# Shaping a nanobody interface against NapD

The target was NapD, the periplasmic nitrate reductase chaperone from Selenomonas.

Target sequence: MAIASLILQLEPGKAEQVQASLSSFSQLNIEKTTPTGELILVAEESSLTKLQQLCFDLEKIPGILGVLPSYVTTADEDDTDDSQN

Starting nanobody, numbered sequentially along the chain: QVQLQESGGGLVQAGGSLRLSCAASGRTFITLAMGWFRQAPGKEREFVATVAAFGSKTVYADFVKGRFTLSRDNAKNMVYLQMNSLKPEDTAVYYCGARSFYEGSGYFRTADYWGQGTQVTVSS

Here is the predicted structure of the unmutated complex.
């Protein structure tokens, strides 16, 4: 299982349209918007490969200028990687 | 832990090209933002270019003006900086940097892990 925090950079004036498009993705939760108009999402997929594909799929949505994974973790790999801090 | 090793630096005449390489190890590469930074004598280290985890987005410093191209090869755990149309003011030690977390898009231009640096010298 892979979890990411994503920063979505949006075209000016497209936030409502993009949020509507995002409602079809059950693996996403919209957390907040930034003062500069970016969306912060939390995404969950079964693997890093699927999470990467989700990011590329999101980039195809009209109104999204870019997708920045700001934090990526895997519950099992974090334990295996000895990342306990 | 992330370990980074740069290569490809050297001496080149103004107008010339160099390709810098950075090999990364020690953590799952695809989950890291990777980038290049530089430090000229007597100056602070400055951002050059960064590519997001998964390779989804690349950002360049304004001074690049299309002269440099950042790329990443997730299969080989490598990032590259192709530098064209080099100018004497590009002379600096170039550092590979990596980051696994940022609080907002502005922090995308920073790093937590650093290589040892590779010298680039551009003569006029």
């Amino acid at each position: 299982m892979a979890i990411a925090s994503l920063i979505l950079q949006l075209e000016p004036g497209k936030a409502e349209q993009v949020q509507a498009s995002l409602s079809s993705f059950s693996q996403l939760n919209i957390e907040k918007t930034t003062p500069t108009g970016e969306l912060i999402l939390v995404a969950e997929e079964s693997s890093l490969t699927k999470l990467q594909q989700l990011c590329f799929d999101l980039e195809k949505i009209p109104g999204i200028l870019g997708v920045l994974p700001s934090y990526v973790t895997t519950a099992d790999e974090d334990d295996t990687d000895d990342s306990q801090n | 832990q992330v370990q980074l090793q740069e290569s490809g630096g050297g001496l080149v005449q103004a107008g010339g090209s160099l390709r810098l390489s950075c090999a990364a190890s020690g953590r799952t590469f695809i989950t890291l933002a990777m980038g290049w930074f530089r430090q000229a004598p007597g100056k602070e280290r400055e951002f050059v270019a960064t590519v997001a985890a998964f390779g989804s987005k690349t950002v360049y410093a304004d001074f690049v003006k299309g002269r440099f191209t950042l790329s990443r090869d997730n299969a080989k755990n490598m990032v590259y900086l192709q530098m064209n149309s080099l100018k004497p003011e590009d002379t600096a030690v170039y550092y590979c940097g990596a980051r696994s977390f940022y609080e907002g898009s502005g922090y995308f231009r920073t790093a937590d892990y650093w290589g040892q640096g590779t010298q680039v010298t551009v003569s006029s």

Every structure and binding outcome here came from computation, not measurement.

## CDR2 and the neighbouring loops

Once Phe54→Leu/Gly55→Ala was made in the binder's CDR2, the predicted interaction strengthened. Leu54 kept the ring's contacts with NapD's helical Leu51, Gln52 and Cys55 and strand residues Pro69 and Val72, though a backbone hydrogen bond to Gln52 disappeared. Ala55 set a methyl group against target Val67, while binder Ser56 shifted its hydrogen bonding from Val67 to target Glu59. Either mutation could have supplied the gain, and both entered the working design.

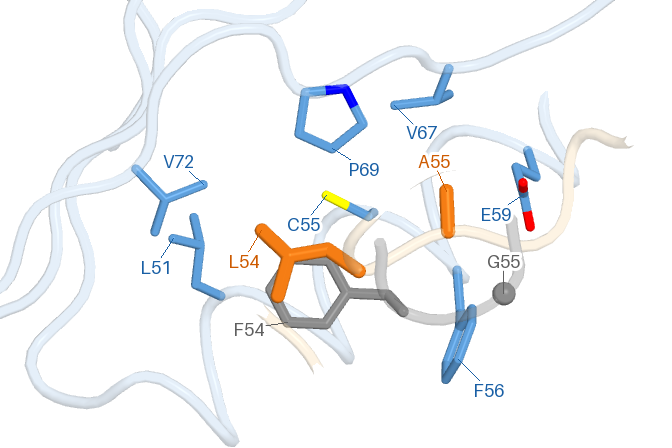
Phe54→Leu/Gly55→Ala near target Leu51, Val67 and Pro69, with old side chains gray, new ones orange and target residues blue. These views use one predicted model apiece and draw its polar contacts as dashes; the text counts only contacts that most of the models share.

For the Ser56→Phe/Phe101→Ile variant, computed affinity declined. The mutations removed a hydroxyl bonded to target Glu59 and a CDR3 ring resting on target Tyr71. Either loss may have mattered, but the new complex could not be modelled reliably.

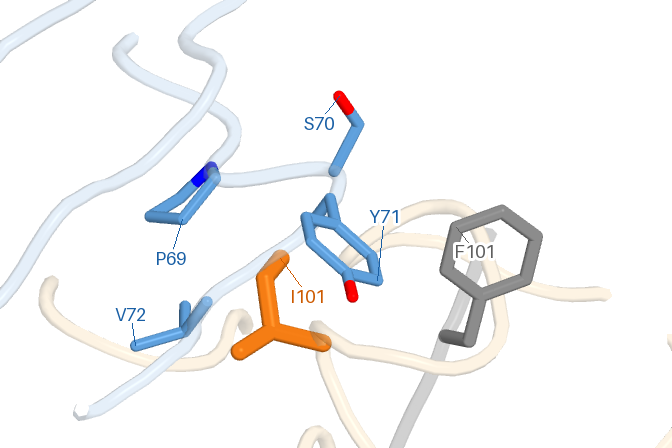
Phe101→Ile beside target Pro69 to Val72, with the variant laid onto the earlier pose.

The prediction for Gly26→Tyr/Ile30→Gly in CDR1 was far worse. Gly26 had only grazed target Asp81, whereas Ile30 had leaned on NapD's helix at Leu48 and Gln52. No dependable structure emerged, so the loss of that packing was only a possible cause.

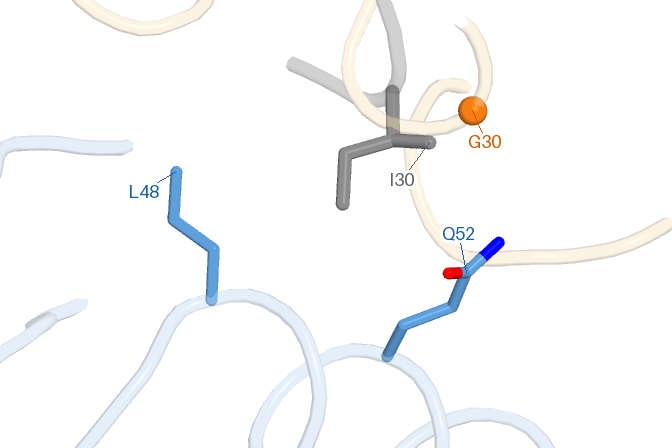
Ile30→Gly beside target Leu48 and Gln52.

## The strand from Gly66 to Val72

As a result of Phe101→Leu/Tyr102→Thr, predicted affinity increased greatly, and the pair joined the working design. Where Phe101 had rested on target Tyr71 alone, Leu101 lay along Pro69, Ser70, Tyr71 and Val72 and formed a backbone-to-backbone hydrogen bond with Val72. Thr102 also touched Val72, replacing the tyrosine's packing and backbone bond at Ser70. The smaller side chains plausibly let CDR3 settle along the strand.

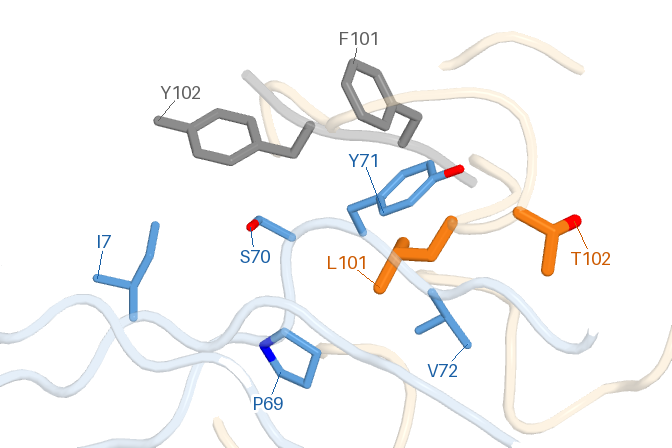
Phe101→Leu/Tyr102→Thr with target Ile7 and Pro69 to Val72.

Against the working design, Lys57→Phe/Leu101→Phe was predicted to bind far more weakly. Lys57 had hydrogen-bonded to target Gln9 and touched Leu68; Phe57 instead met target Gly66 and bonded through its backbone to Glu59. Phe101 lacked leucine's contacts with target Ser70 and Tyr71 and its backbone bond to Val72, suggesting a poorer fit to the strand.

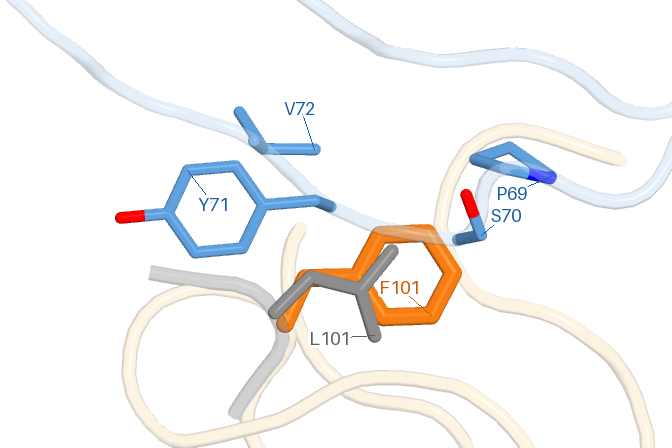
Leu101→Phe beside target Pro69 to Val72.

The single mutation Ala55→Ile sharply weakened modelled affinity. Alanine's methyl group had fitted against target Val67 and Pro69. A larger, branched side chain probably crowded this spot, although the variant could not be placed on NapD with confidence.

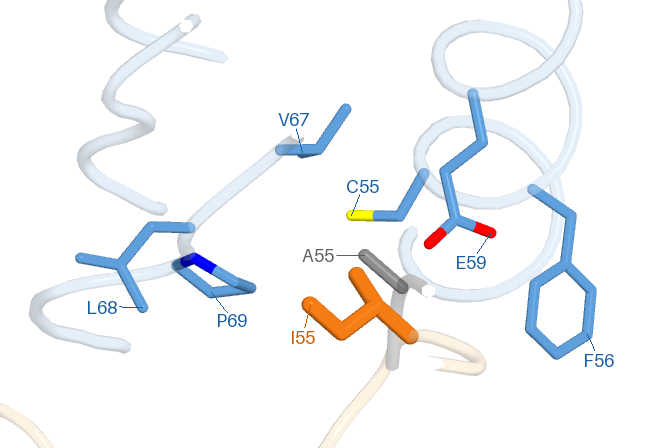
Ala55→Ile among target Cys55, Phe56, Val67 and Pro69.

Once Leu101→Ile was made, the computed interaction was undermined. Ile101 retained the backbone bond and packing at target Val72 but lost Pro69, Ser70 and Tyr71. Since the two residues are isomers, shape was the likely cause: isoleucine branches closer to the backbone and apparently could not cover the same surface.

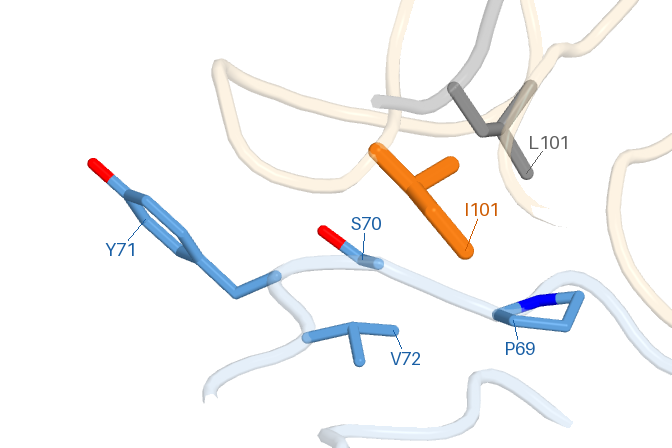
Leu101→Ile beside target Pro69 to Val72.

For the Ala52→Tyr/Ser105→Trp variant, predicted affinity fell steeply. Both original residues had only brushed NapD. Tyr52 now pressed on target Leu68 and Pro69, and Trp105 on target Ser5, Ser70 and Tyr71. However, binder Ala55 lost target Val67, and Leu101 lost Ser70 and Tyr71. The large rings seemed to gain their contacts by displacing better ones.

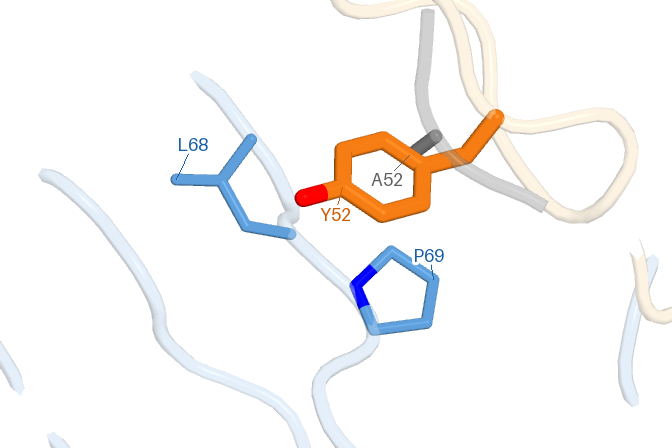
Ala52→Tyr near target Leu68 and Pro69, with the old binder laid onto the new pose.

## CDR2 between helix and strand

For Thr28→Val/Ala52→Leu, the computed verdict was far worse. Thr28 had touched target Leu48, and Ala52 had sat at the edge of target Val67, Leu68 and Pro69. Crowding at binder position 52 would fit both this result and the tyrosine one, but neither mutation was tested alone, and this complex remained uncertain.

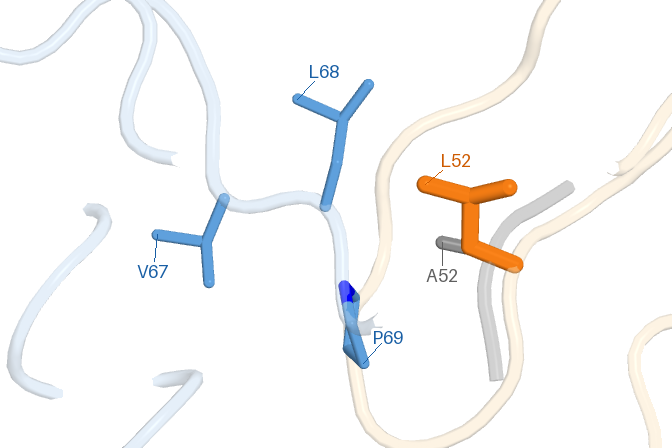
Ala52→Leu near target Val67, Leu68 and Pro69.

As a result of Leu54→Phe/Ala55→Val, expected affinity decreased greatly, and no trustworthy binding geometry was found. Leu54 had contacted target Leu51, Gln52 and Pro69, with Ala55 against Val67 and Pro69. Because the starting design had accommodated Phe54, suspicion fell on Val55, branched like the earlier isoleucine, though the effects were not separated.

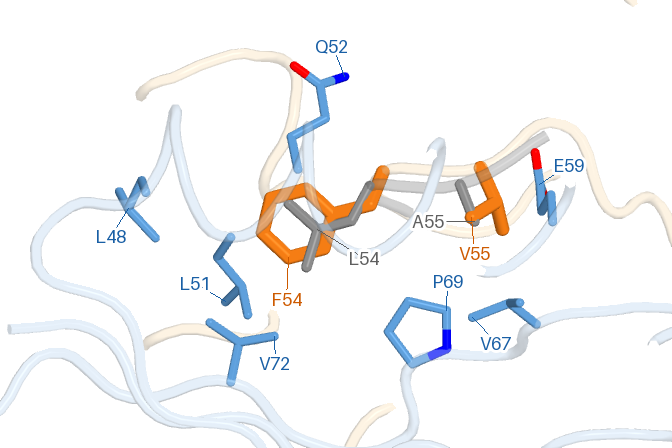
Leu54→Phe/Ala55→Val among target Leu51, Gln52, Val67 and Pro69.

Compared with the working design, Ser56→Glu/Gly104→Pro was weaker in the prediction. Glu56 kept the backbone bond to target Glu59 and gained packing against target Phe56, but replaced a hydrogen-bonding hydroxyl with a negative charge that Glu59 probably repelled. In CDR3, Gly104 had skimmed target Ser70 and Tyr71; Pro104 found no lasting partner, and binder Thr102 lost target Val72.

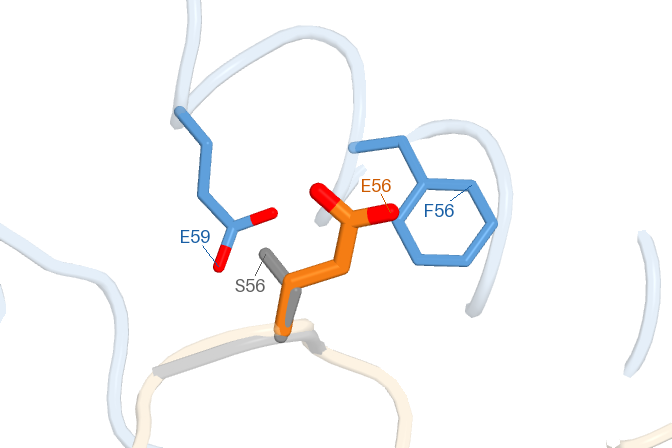
Ser56→Glu beside target Phe56 and Glu59.

Lys57→Ser improved predicted affinity for NapD and was kept in the working design. Serine gave up lysine's contacts with target Gln9 and Leu68, but hydrogen-bonded to target Glu59 through both backbone and side chain. It also nestled against target Gly66 and Val67, bonding to the latter's backbone. Binder Ala52 and Val59 now reached Leu68, and binder Arg99 bonded to the backbone of target Ser70. A short polar side chain seemed to allow a closer fit, outweighing packing lost at binder Ile30 and Ala55.

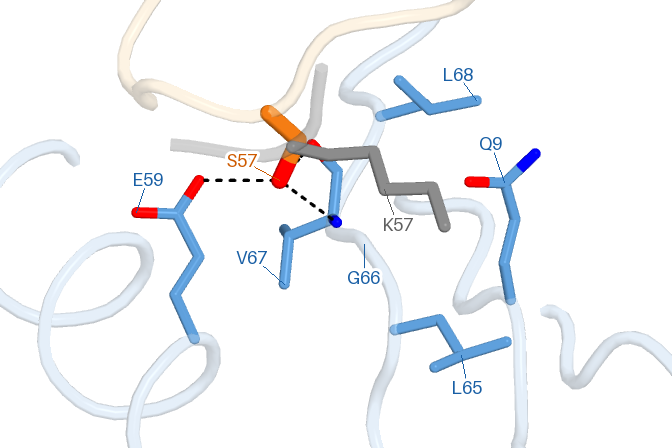
Lys57→Ser among target Gln9, Glu59, Gly66, Val67 and Leu68.

## The strand contacts and the rim

Once Leu101→Phe was made alone, the modelled interaction was severely weakened. The ring still touched target Tyr71 and Val72 but lost Pro69 and the backbone bond to Val72. Binder Arg99 also lost its bond to target Ser70, and binder Ser57 and Val59 lost packing along the strand, suggesting that one ill-fitting residue could disturb the neighbouring loop.

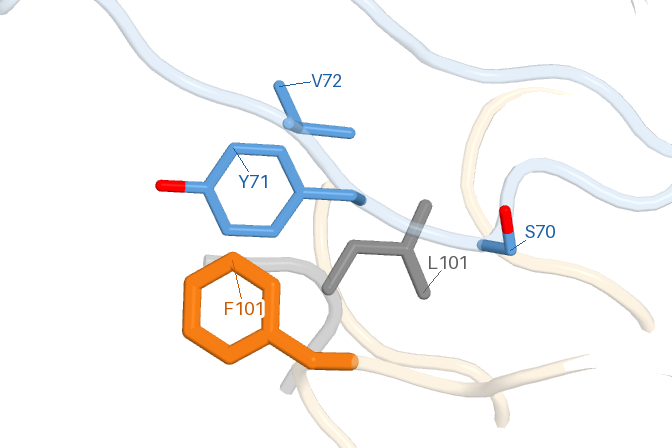
Leu101→Phe near target Ser70, Tyr71 and Val72, with the old binder laid onto the new pose.

The prediction for Ala55→Thr/Gly104→Tyr was much worse. By now Ala55 only lightly touched NapD's helix and strand, and Gly104 had no consistent partner. Those contacts did not explain the drop, and the variant's placement was unreliable, although threonine shares the branching of valine and isoleucine.

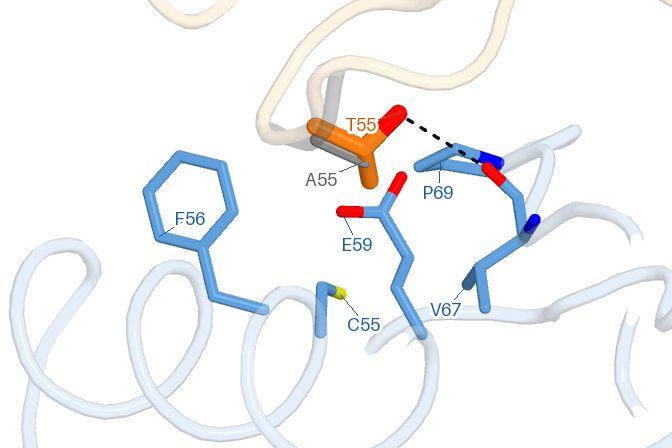
Ala55→Thr among target Cys55, Phe56, Glu59, Val67 and Pro69.

Phe29→Ser/Leu101→Ser was computed to be far worse. Binder position 29 stayed clear of NapD before and after, though an effect on CDR1's fold remained possible. Ser101 made a backbone bond with target Tyr71 instead of Val72 and lost all of leucine's packing, while binder Arg99 released target Ser70. Serine was probably too small and polar for this surface.

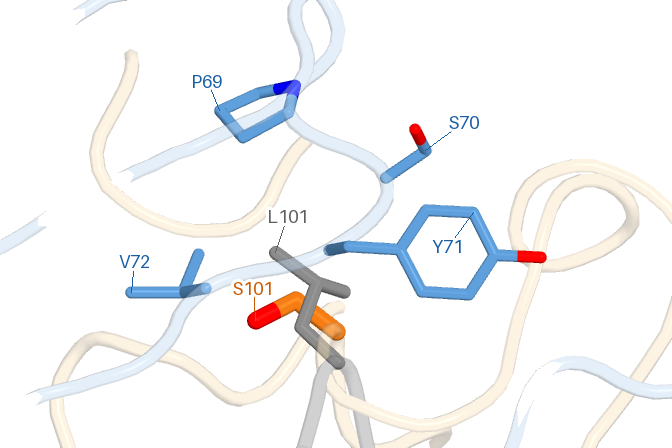
Leu101→Ser beside target Pro69 to Val72.

After Gly26→Arg, predicted affinity held about level, and the mutation was not carried forward. Where glycine had made no stable contact, arginine formed a salt bridge with Asp81 near NapD's C terminus. Such a peripheral bridge may barely repay the cost of shedding water and immobilising a long side chain.

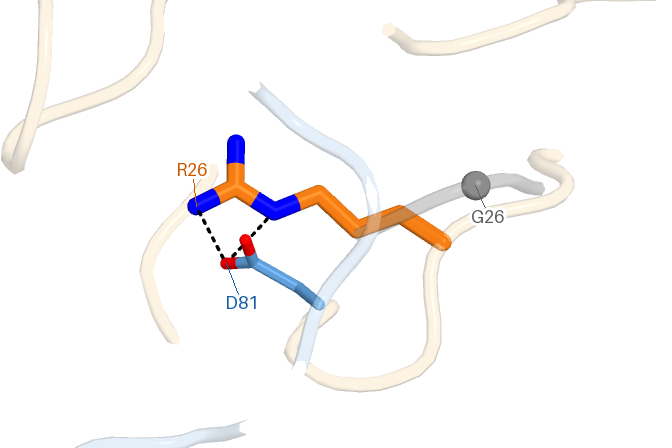
Gly26→Arg beside target Asp81.

## The interface as a whole

The best design combined Phe54→Leu/Gly55→Ala/Lys57→Ser/Phe101→Leu/Tyr102→Thr. Its complex was modelled with confidence, and its predicted binding was far better than the starting nanobody's.

Final sequence: QVQLQESGGGLVQAGGSLRLSCAASGRTFITLAMGWFRQAPGKEREFVATVAALASSTVYADFVKGRFTLSRDNAKNMVYLQMNSLKPEDTAVYYCGARSLTEGSGYFRTADYWGQGTQVTVSS

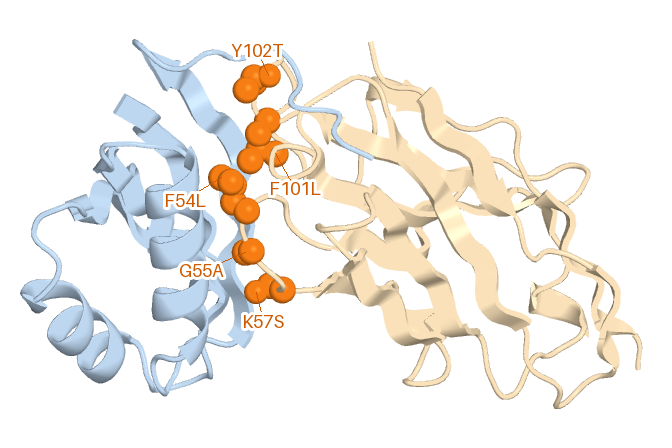
The final complex, with NapD pale blue, the binder pale orange and the mutated side chains as orange spheres.

The predictions favored a binder that followed NapD's Gly66 to Val72 strand while holding the adjacent helix. At binder position 101 they preferred leucine, which combined packing along the strand with a backbone bond to target Val72; isoleucine and phenylalanine each fell short. At 56 and 57 they favored small hydroxyl side chains bonded to target Glu59, with the clearest evidence for Ser57. Binder Ile30, Thr31 and Leu54 covered the helix, binder Ala52, Val59 and Phe108 offered hydrophobic surfaces to target Leu68, and binder Arg99 bonded to the strand's backbone.

The predictions favored alanine over branched residues at binder position 55. Paired mutations also argued, less firmly, against bulk at 52, an acid or ring at 56, and serine at 101. Extra contacts were not worth adding if they disturbed the fit along the strand.